The target is a thioesterase from Nocardioides.

Target sequence: MSRAPSVTDLRALPASYTTEVTADLVDANGHLNVRHHVALHDEAGWAFFADLGFTPERIEEGRHNFFDLEHHVRYLAEARLGERLSVRHRLVARTSKALHLVSYLVNDSTDAVASTLEVVTLMVDLDTRRPVDHTAEEAAVLDARLAADRALGWDAGLSGVLGLRPARP

Starting nanobody, numbered sequentially: QVQLVESGGGLVQAGGSLRLSCTASGRDIGHMREAWFRQAPGKEREFLATVGVVPQTMYYMDSVKGRFTISRDKGKNTVYLQMDSLKPEDTAVYYCTALNMKIKYPRYWGQGTQVTVSS

Modelled complex:
């Protein structure tokens, strides 16, 4: 299991999502509850993909959408009431049908990585409910972001237990 | 089942403001991401803005960013769209939706409310 990237490295990625820790998100110790770490990653993932052009109207028209298969979460540092958070995403790899990425929750008040969510997500046809190949347009968007993220040159901090399987014909 | 009811549409002068409301009722209230779409006559539906449940996450399309504000009042099971600096091209039927969290696709739709912006 690789170490999480530094906050300095992560700030080279766009922040698709920012927020503050509110009272309804903390546990009895005043820290962000583990279930809300996952909720923040999920909400930020929506913003990230919408920024790439995977918006509700595109999904309604094209009938393709991402379907998460596996998550691996790491809880690395605490976040307290009133602290500022941002989420950044790095694409790692894709096959014809699947995408591997990491979501990083950064505590901007403490300059720490609060948690990471590693994801394997599959493209699915909404009418058949079956895996489908990325379209040429989808692939172009994903490949452009993959190339940009790879060019950053730092270790994504992968778990070593998630990965993509070879595409089937 | 979830039912969504939009209200607050009407006629407004260009440069004016209008606040739309979407009230949800049913079993799964308050646990779904909600969004606003609009559809002008002869055009495809256009996604505008969305708000998450917890934490509250807001996302806006560029066409409305800075002019429209989405917000949620959990106590009333109501989502609002505050529309400022309205333009004639904002004339449309406005729809509230509740999104399937896992698929991020509209699952429930309201009936729509008409907004007309005059020159």
């Amino acid at each position: 299991m690789s170490r999480a990237p530094s906050v300095t490295d992560l700030r080279a990625l766009p922040a698709s999502y920012t927020t503050e820790v509110t009272a309804d998100l903390v546990d009895a110790n005043g820290h962000l509850n583990v279930r809300h770490h996952v909720a923040l990653h999920d909400e930020a993932g929506w913003a990230f993909f919408a920024d790439l052009g995977f918006t509700p109207e595109r999904i309604e028209e094209g009938r393709h959408n991402f379907f998460d298969l596996e998550h691996h979460v790491r809880y690395l540092a605490e976040a307290r009431l009133g602290e500022r958070l941002s989420v950044r995403h790095r694409l790692v790899a894709r096959t014809s049908k699947a995408l591997h990425l990491v979501s990083y929750l950064v505590n901007d008040s403490t300059d720490a990585v609060a948690s990471t969510l590693e994801v394997v997500t599959l493209m699915v046809d909404l009418d058949t409910r079956r895996p489908v190949d990325h379209t040429a347009e989808e692939a172009a968007v994903l490949d452009a972001r993959l190339a940009a993220d790879r060019a950053l040159g730092w270790d994504a901090g992968l778990s070593g237990v998630l990965g993509l399987r070879p595409a089937r014909p | 089942q979830v039912q969504l009811v939009e209200s607050g549409g009407g006629l407004v002068q260009a440069g004016g403001s209008l606040r739309l409301s979407c009230t949800a009722s049913g079993r799964d209230i308050g646990h779904m991401r909600e969004a606003w779409f609009r559809q002008a006559p002869g055009k495809e539906r256009e996604f505008l803005a969305t708000v998450g449940v917890v934490p509250q996450t807001m996302y806006y399309m560029d066409s409305v960013k800075g002019r429209f504000t989405i917000s949620r009042d959990k106590g009333k099971n109501t989502v609002y769209l505050q529309m400022d600096s309205l333009k004639p091209e904002d004339t449309a039927v406005y729809y509230c939706t509740a999104l399937n969290m896992k698929i991020k696709y509209p699952r429930y739709w309201g009936q729509g409310t008409q907004v007309t912006v005059s020159s």

Every structure and binding verdict here comes from computation rather than experiment.

## V53F and Y59M

Problem: In the binder's CDR2, Val53 grazes target Glu43, while Tyr59 rests against target Trp46, Ala47 and Ala50 and hydrogen-bonds to Asp51. Would a V53F, Y59M variant be expected to outbind the starting design?

Solution: Probably not; it falls short, with no reliable pose. Methionine lacks tyrosine's ring and hydroxyl, which may matter, though the bulkier Phe53 could also be responsible.

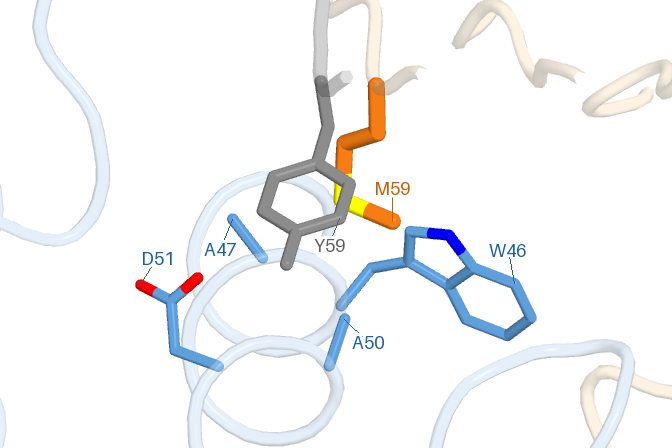
Y59M beside target Trp46, Ala47, Ala50 and Asp51, with the old side chain gray, the new one orange and target residues blue. Here and below, any dashes link polar atoms that lie close in one sampled model; some don't hold up in repeat predictions, and the text doesn't count them.

## P55L and L99D

Problem: Binder Pro55 (CDR2) touches target Leu40, and binder Leu99 (CDR3) touches target Trp46. Is P55L with L99D a predicted upgrade or downgrade?

Solution: A downgrade, and its placement is uncertain. Putting a charge against tryptophan's greasy ring is plausibly costly, but the two mutations cannot be separated.

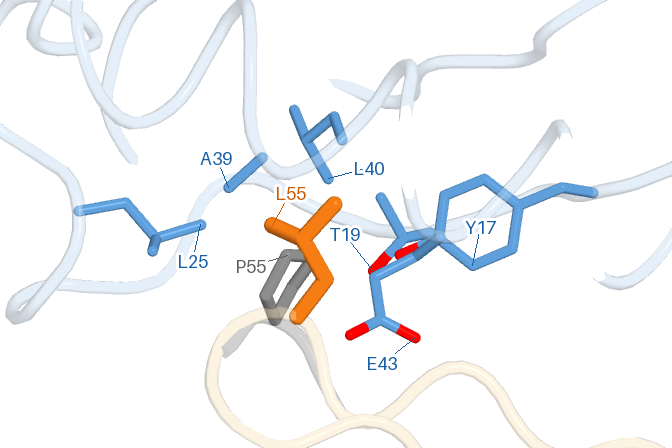
P55L overlaid on the earlier pose, near target Leu25, Leu40 and Glu43.

## T50R and V53H

Problem: Binder Thr50 (CDR2) sits against target Trp46, and Val53 only brushes target Glu43. Which is predicted to bind more tightly, the T50R, V53H variant or the starting design?

Solution: The starting design. The variant finds no convincing fit, perhaps because both replacements need more room.

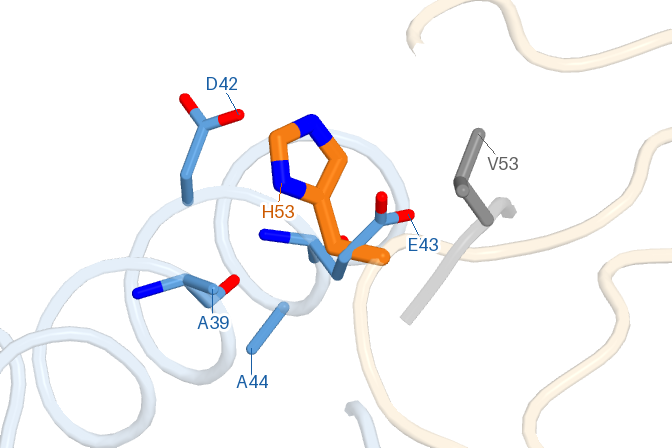
V53H overlaid on the earlier pose, near target Ala39, Asp42, Glu43 and Ala44.

## R33I and L99F

Problem: Binder Arg33 (CDR1) forms a salt bridge with target Glu43 and, like Leu99, leans on target Trp46. Is predicted binding better, worse or the same with R33I and L99F?

Solution: Worse, with no dependable pose. Isoleucine cannot form the salt bridge, and phenylalanine may crowd the tryptophan; either could contribute.

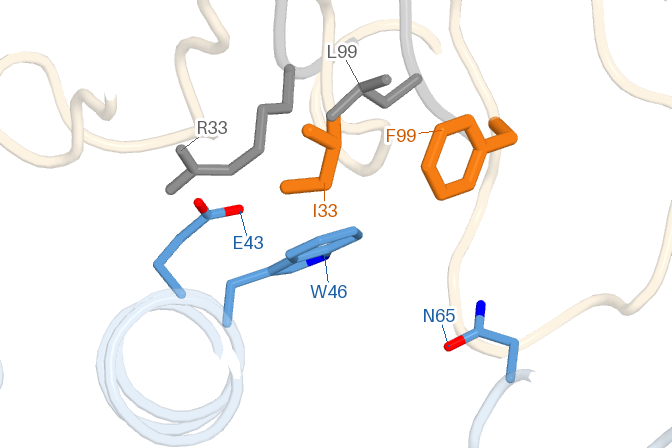
R33I and L99F with target Glu43, Trp46 and Asn65.

## Y59S and I103L

Problem: Binder Tyr59 spans target Trp46 to Asp51, while Ile103 (CDR3) touches target Asn65 and hydrogen-bonds to it through the backbone. Would Y59S with I103L disrupt predicted binding?

Solution: Yes, it scores worse, and the pose becomes doubtful. Serine is probably too short to cover tyrosine's patch, although I103L may share the blame.

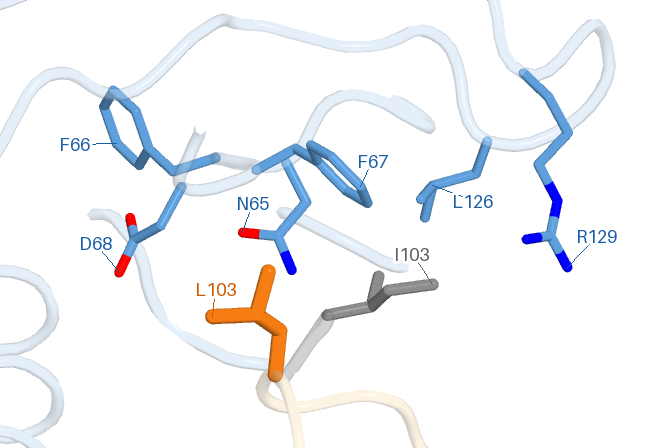
I103L overlaid on the earlier pose, near target Asn65, Phe67 and Leu126.

## R33W and V53K

Problem: Binder Arg33 contacts target Glu43 and Trp46, and Val53 skims that same glutamate. Is the target predicted to be bound less tightly after R33W and V53K?

Solution: Yes, less tightly. Lysine might seem a natural partner for glutamate, but no trustworthy pose emerges to show such a pairing or explain the loss.

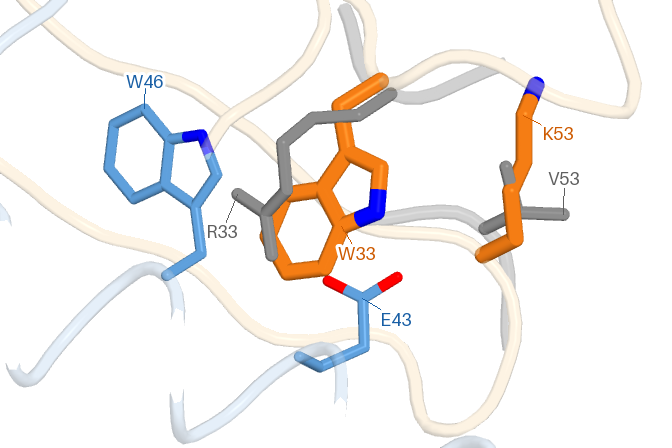
R33W and V53K overlaid on the earlier pose, with target Glu43 and Trp46.

## R33Y and T50H

Problem: Binder Arg33 and Thr50 both touch target Trp46, and the arginine also pairs with Glu43. Would an R33Y, T50H variant be expected to beat the starting design?

Solution: Probably not; it ranks lower and has no settled placement. Adding two rings around the tryptophan may overfill the space.

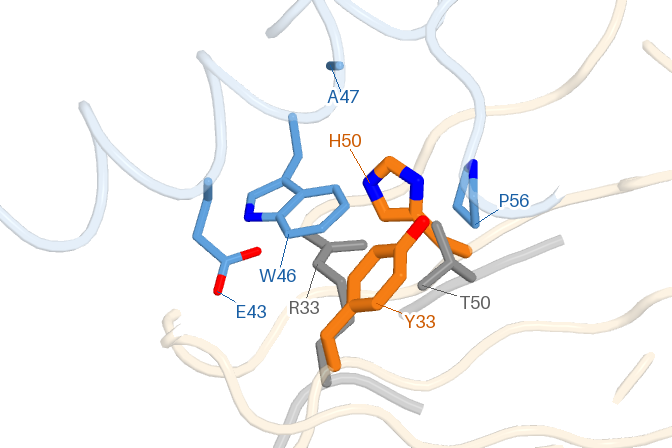
R33Y and T50H with target Glu43, Trp46, Ala47 and Pro56.

## L99I

Problem: Binder Leu99 lies against target Trp46. Is L99I alone a predicted upgrade or downgrade?

Solution: A downgrade, again without a reliable pose. Isoleucine matches leucine's size but branches nearer the backbone. Since the aspartate and phenylalanine variants also lost, leucine's particular shape may matter here.

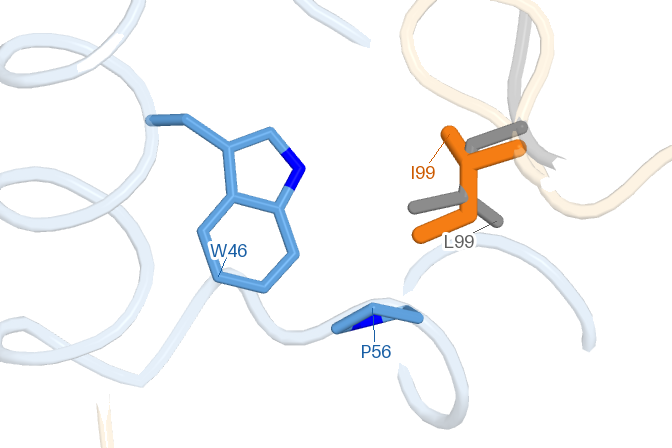
L99I with target Trp46 and Pro56.

## R33W and T57F

Problem: Binder Arg33 meets target Glu43 and Trp46, while Thr57 (CDR2) touches target Tyr17 and Glu43. Which is predicted to bind more tightly, the R33W, T57F variant or the starting design?

Solution: The variant, by a wide margin, making it the best design so far. Trp33 rests against Glu43 and Trp46, while Phe57 keeps threonine's partners and also reaches Trp46 and Ala47.

Broad aromatic contact apparently outweighs losing the salt bridges from Arg33 to Glu43 and from binder Arg45 to target Glu60. R33W lost when paired with V53K, so context matters, and neither mutation earns sole credit.

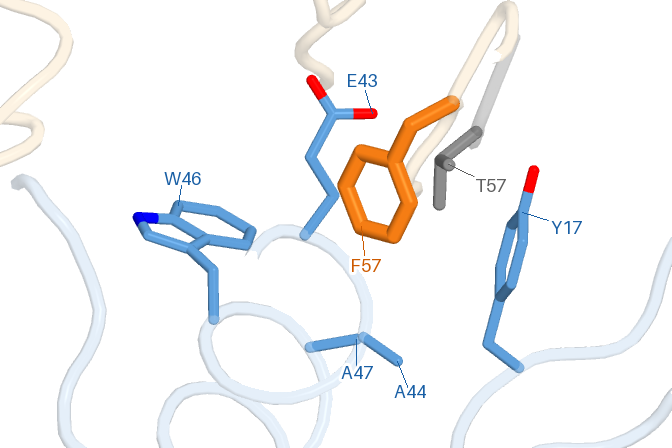
T57F with target Tyr17, Glu43, Trp46 and Ala47.

## P55H and F57K

Problem: Binder Pro55 now has no lasting target contact, while Phe57 nestles among target Tyr17, Glu43, Trp46 and Ala47. Is predicted binding better, worse or the same with P55H and F57K?

Solution: Far worse, with no credible pose. Trading a well-surrounded ring for a flexible, charged chain is a likely cause, though histidine's part is unknown.

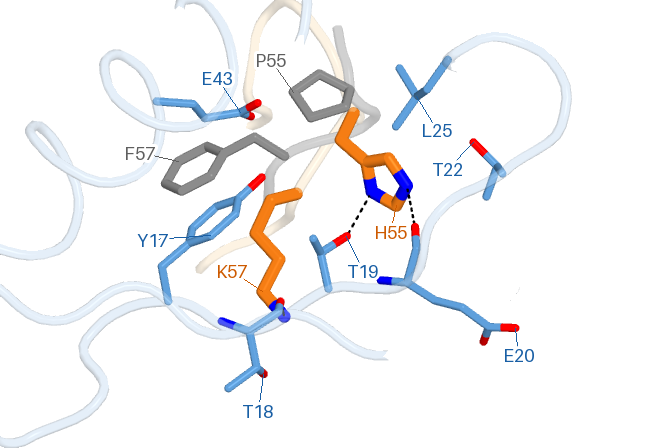
P55H and F57K near target Tyr17, Thr22, Leu25 and Glu43.

## P55T

Problem: In the best design so far, binder Pro55 still lacks a steady partner. Would P55T disrupt predicted binding?

Solution: No, it enhances it, and the mutation is kept. Binder Thr55 touches target Leu25, Leu40 and Glu43, hydrogen-bonding to the glutamate through both side chain and backbone. Binder Val53 loses its own backbone bond to Glu43.

Threonine offers a hydroxyl, a methyl group and the backbone NH that proline lacks, which likely suits an acid flanked by leucines.

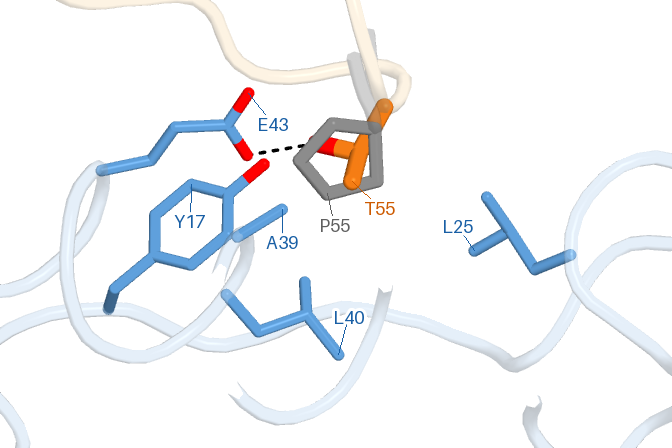
P55T with target Leu25, Leu40 and Glu43.

## Y105I

Problem: Binder Tyr105 (CDR3) lies across target Ile59, Glu60 and Leu126. Is the target predicted to be bound less tightly after Y105I?

Solution: No, more tightly, so Y105I carries forward. Ile105 touches only Ile59. Binder Phe37 also loses contact with target Pro56, and binder Lys104 loses a salt bridge to target Asp42. Isoleucine is a reasonable hydrophobic match for Ile59, but the contacts don't explain the gain.

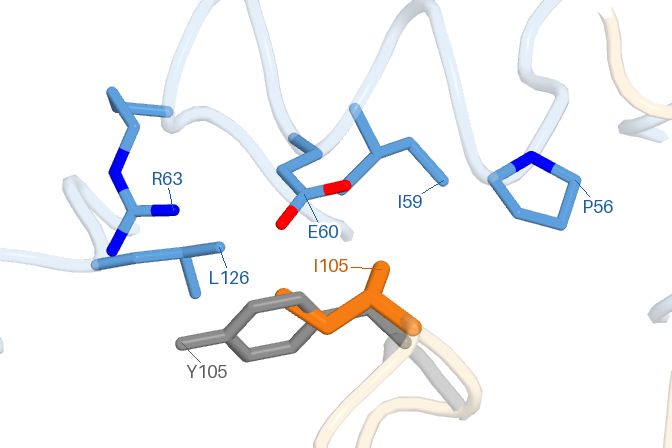
Y105I with target Ile59, Glu60 and Leu126.

## W33F and G52A

Problem: Binder Trp33 presses against target Glu43 and Trp46, while Gly52 (CDR2) has no steady contact. Would a W33F, G52A variant be expected to beat the best design so far?

Solution: Probably not; it falls far short. Phe33 keeps tryptophan's partners and Ala52 touches Glu43. New contacts appear elsewhere, including a salt bridge from binder Lys74 to target Asp24.

However, binder Val54 leaves target Ala39, binder Thr55 loses its backbone bond to Glu43, and Phe57 leaves Trp46. The added methyl group or the smaller ring may be shifting CDR2.

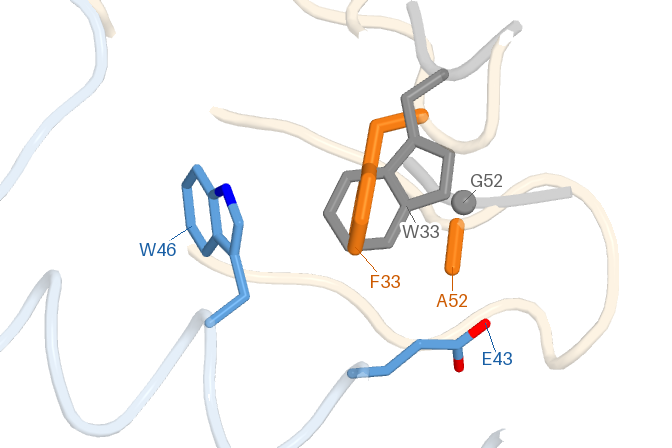
W33F and G52A with target Glu43 and Trp46.

## M101S and I103S

Problem: In CDR3, binder Met101 has no steady contact, while Ile103 touches target Leu126 and makes a backbone hydrogen bond to Asn65. Is M101S with I103S a predicted upgrade or downgrade?

Solution: An upgrade, and both are kept. Ser101 makes no steady contact either, and Ser103 keeps the backbone bond but gives up Leu126. Small polar residues may suit this stretch of loop, though the contacts show no clear reason.

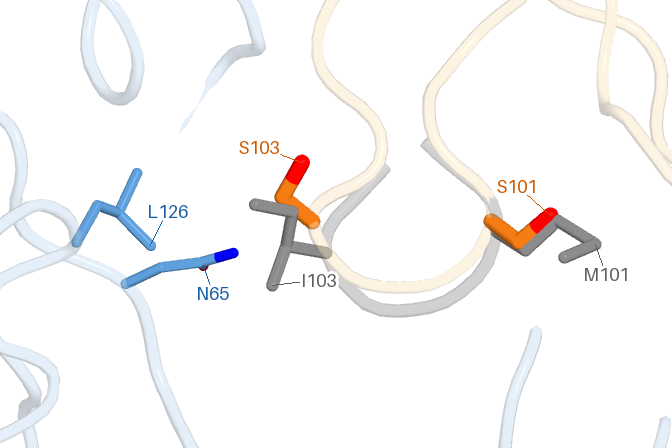
I103S and M101S with target Asn65 and Leu126.

## M58K

Problem: Binder Met58 (CDR2) hydrogen-bonds through its backbone to target Tyr17. Which is predicted to bind more tightly, the M58K variant or the best design so far?

Solution: Neither; they look equivalent, so methionine stays. Lys58 has no steady contact, while binder Pro106 gains one with target Glu60. The changes may offset each other, or both may be minor.

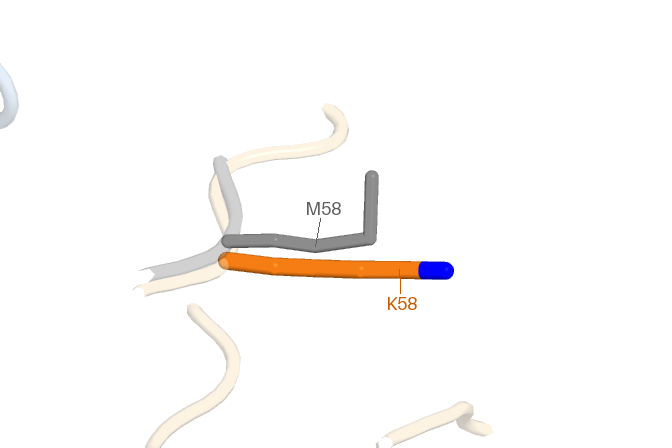
M58K, with no target residue close enough to be drawn.

## What the predictions favor

The best design overall carries R33W, P55T, T57F, M101S, I103S and Y105I. It has a confidently modelled interface and far better predicted binding than the start.

Final sequence: QVQLVESGGGLVQAGGSLRLSCTASGRDIGHMWEAWFRQAPGKEREFLATVGVVTQFMYYMDSVKGRFTISRDKGKNTVYLQMDSLKPEDTAVYYCTALNSKSKIPRYWGQGTQVTVSS

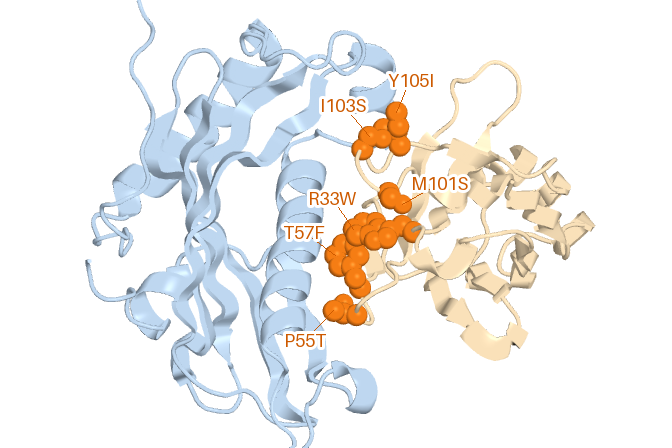
The final complex, with the target pale blue, the binder pale orange and the changed side chains as orange spheres.

The predictions favor surrounding target Trp46 with aromatic rings, here binder Trp33, Phe47, Phe57 and Tyr59, supported by Thr50 and Lys104. Tyr59 also supplies hydrogen bonding to target Asp51.

Target Glu43 appears not to need a positive partner. It is well served by neighboring rings and a small hydrogen-bond donor, binder Thr55, which also meets target Leu25 and Leu40. In CDR3, the favored combination is serine at 101 and 103, a backbone bond from 103 to target Asn65, and isoleucine at 105 against target Ile59.

The predictions argue against replacing binder Leu99, even with isoleucine. Variants that enlarge binder positions 50, 52 or 53, or remove the ring at 57 or 59, also lose, though each carries a second mutation that may share the blame.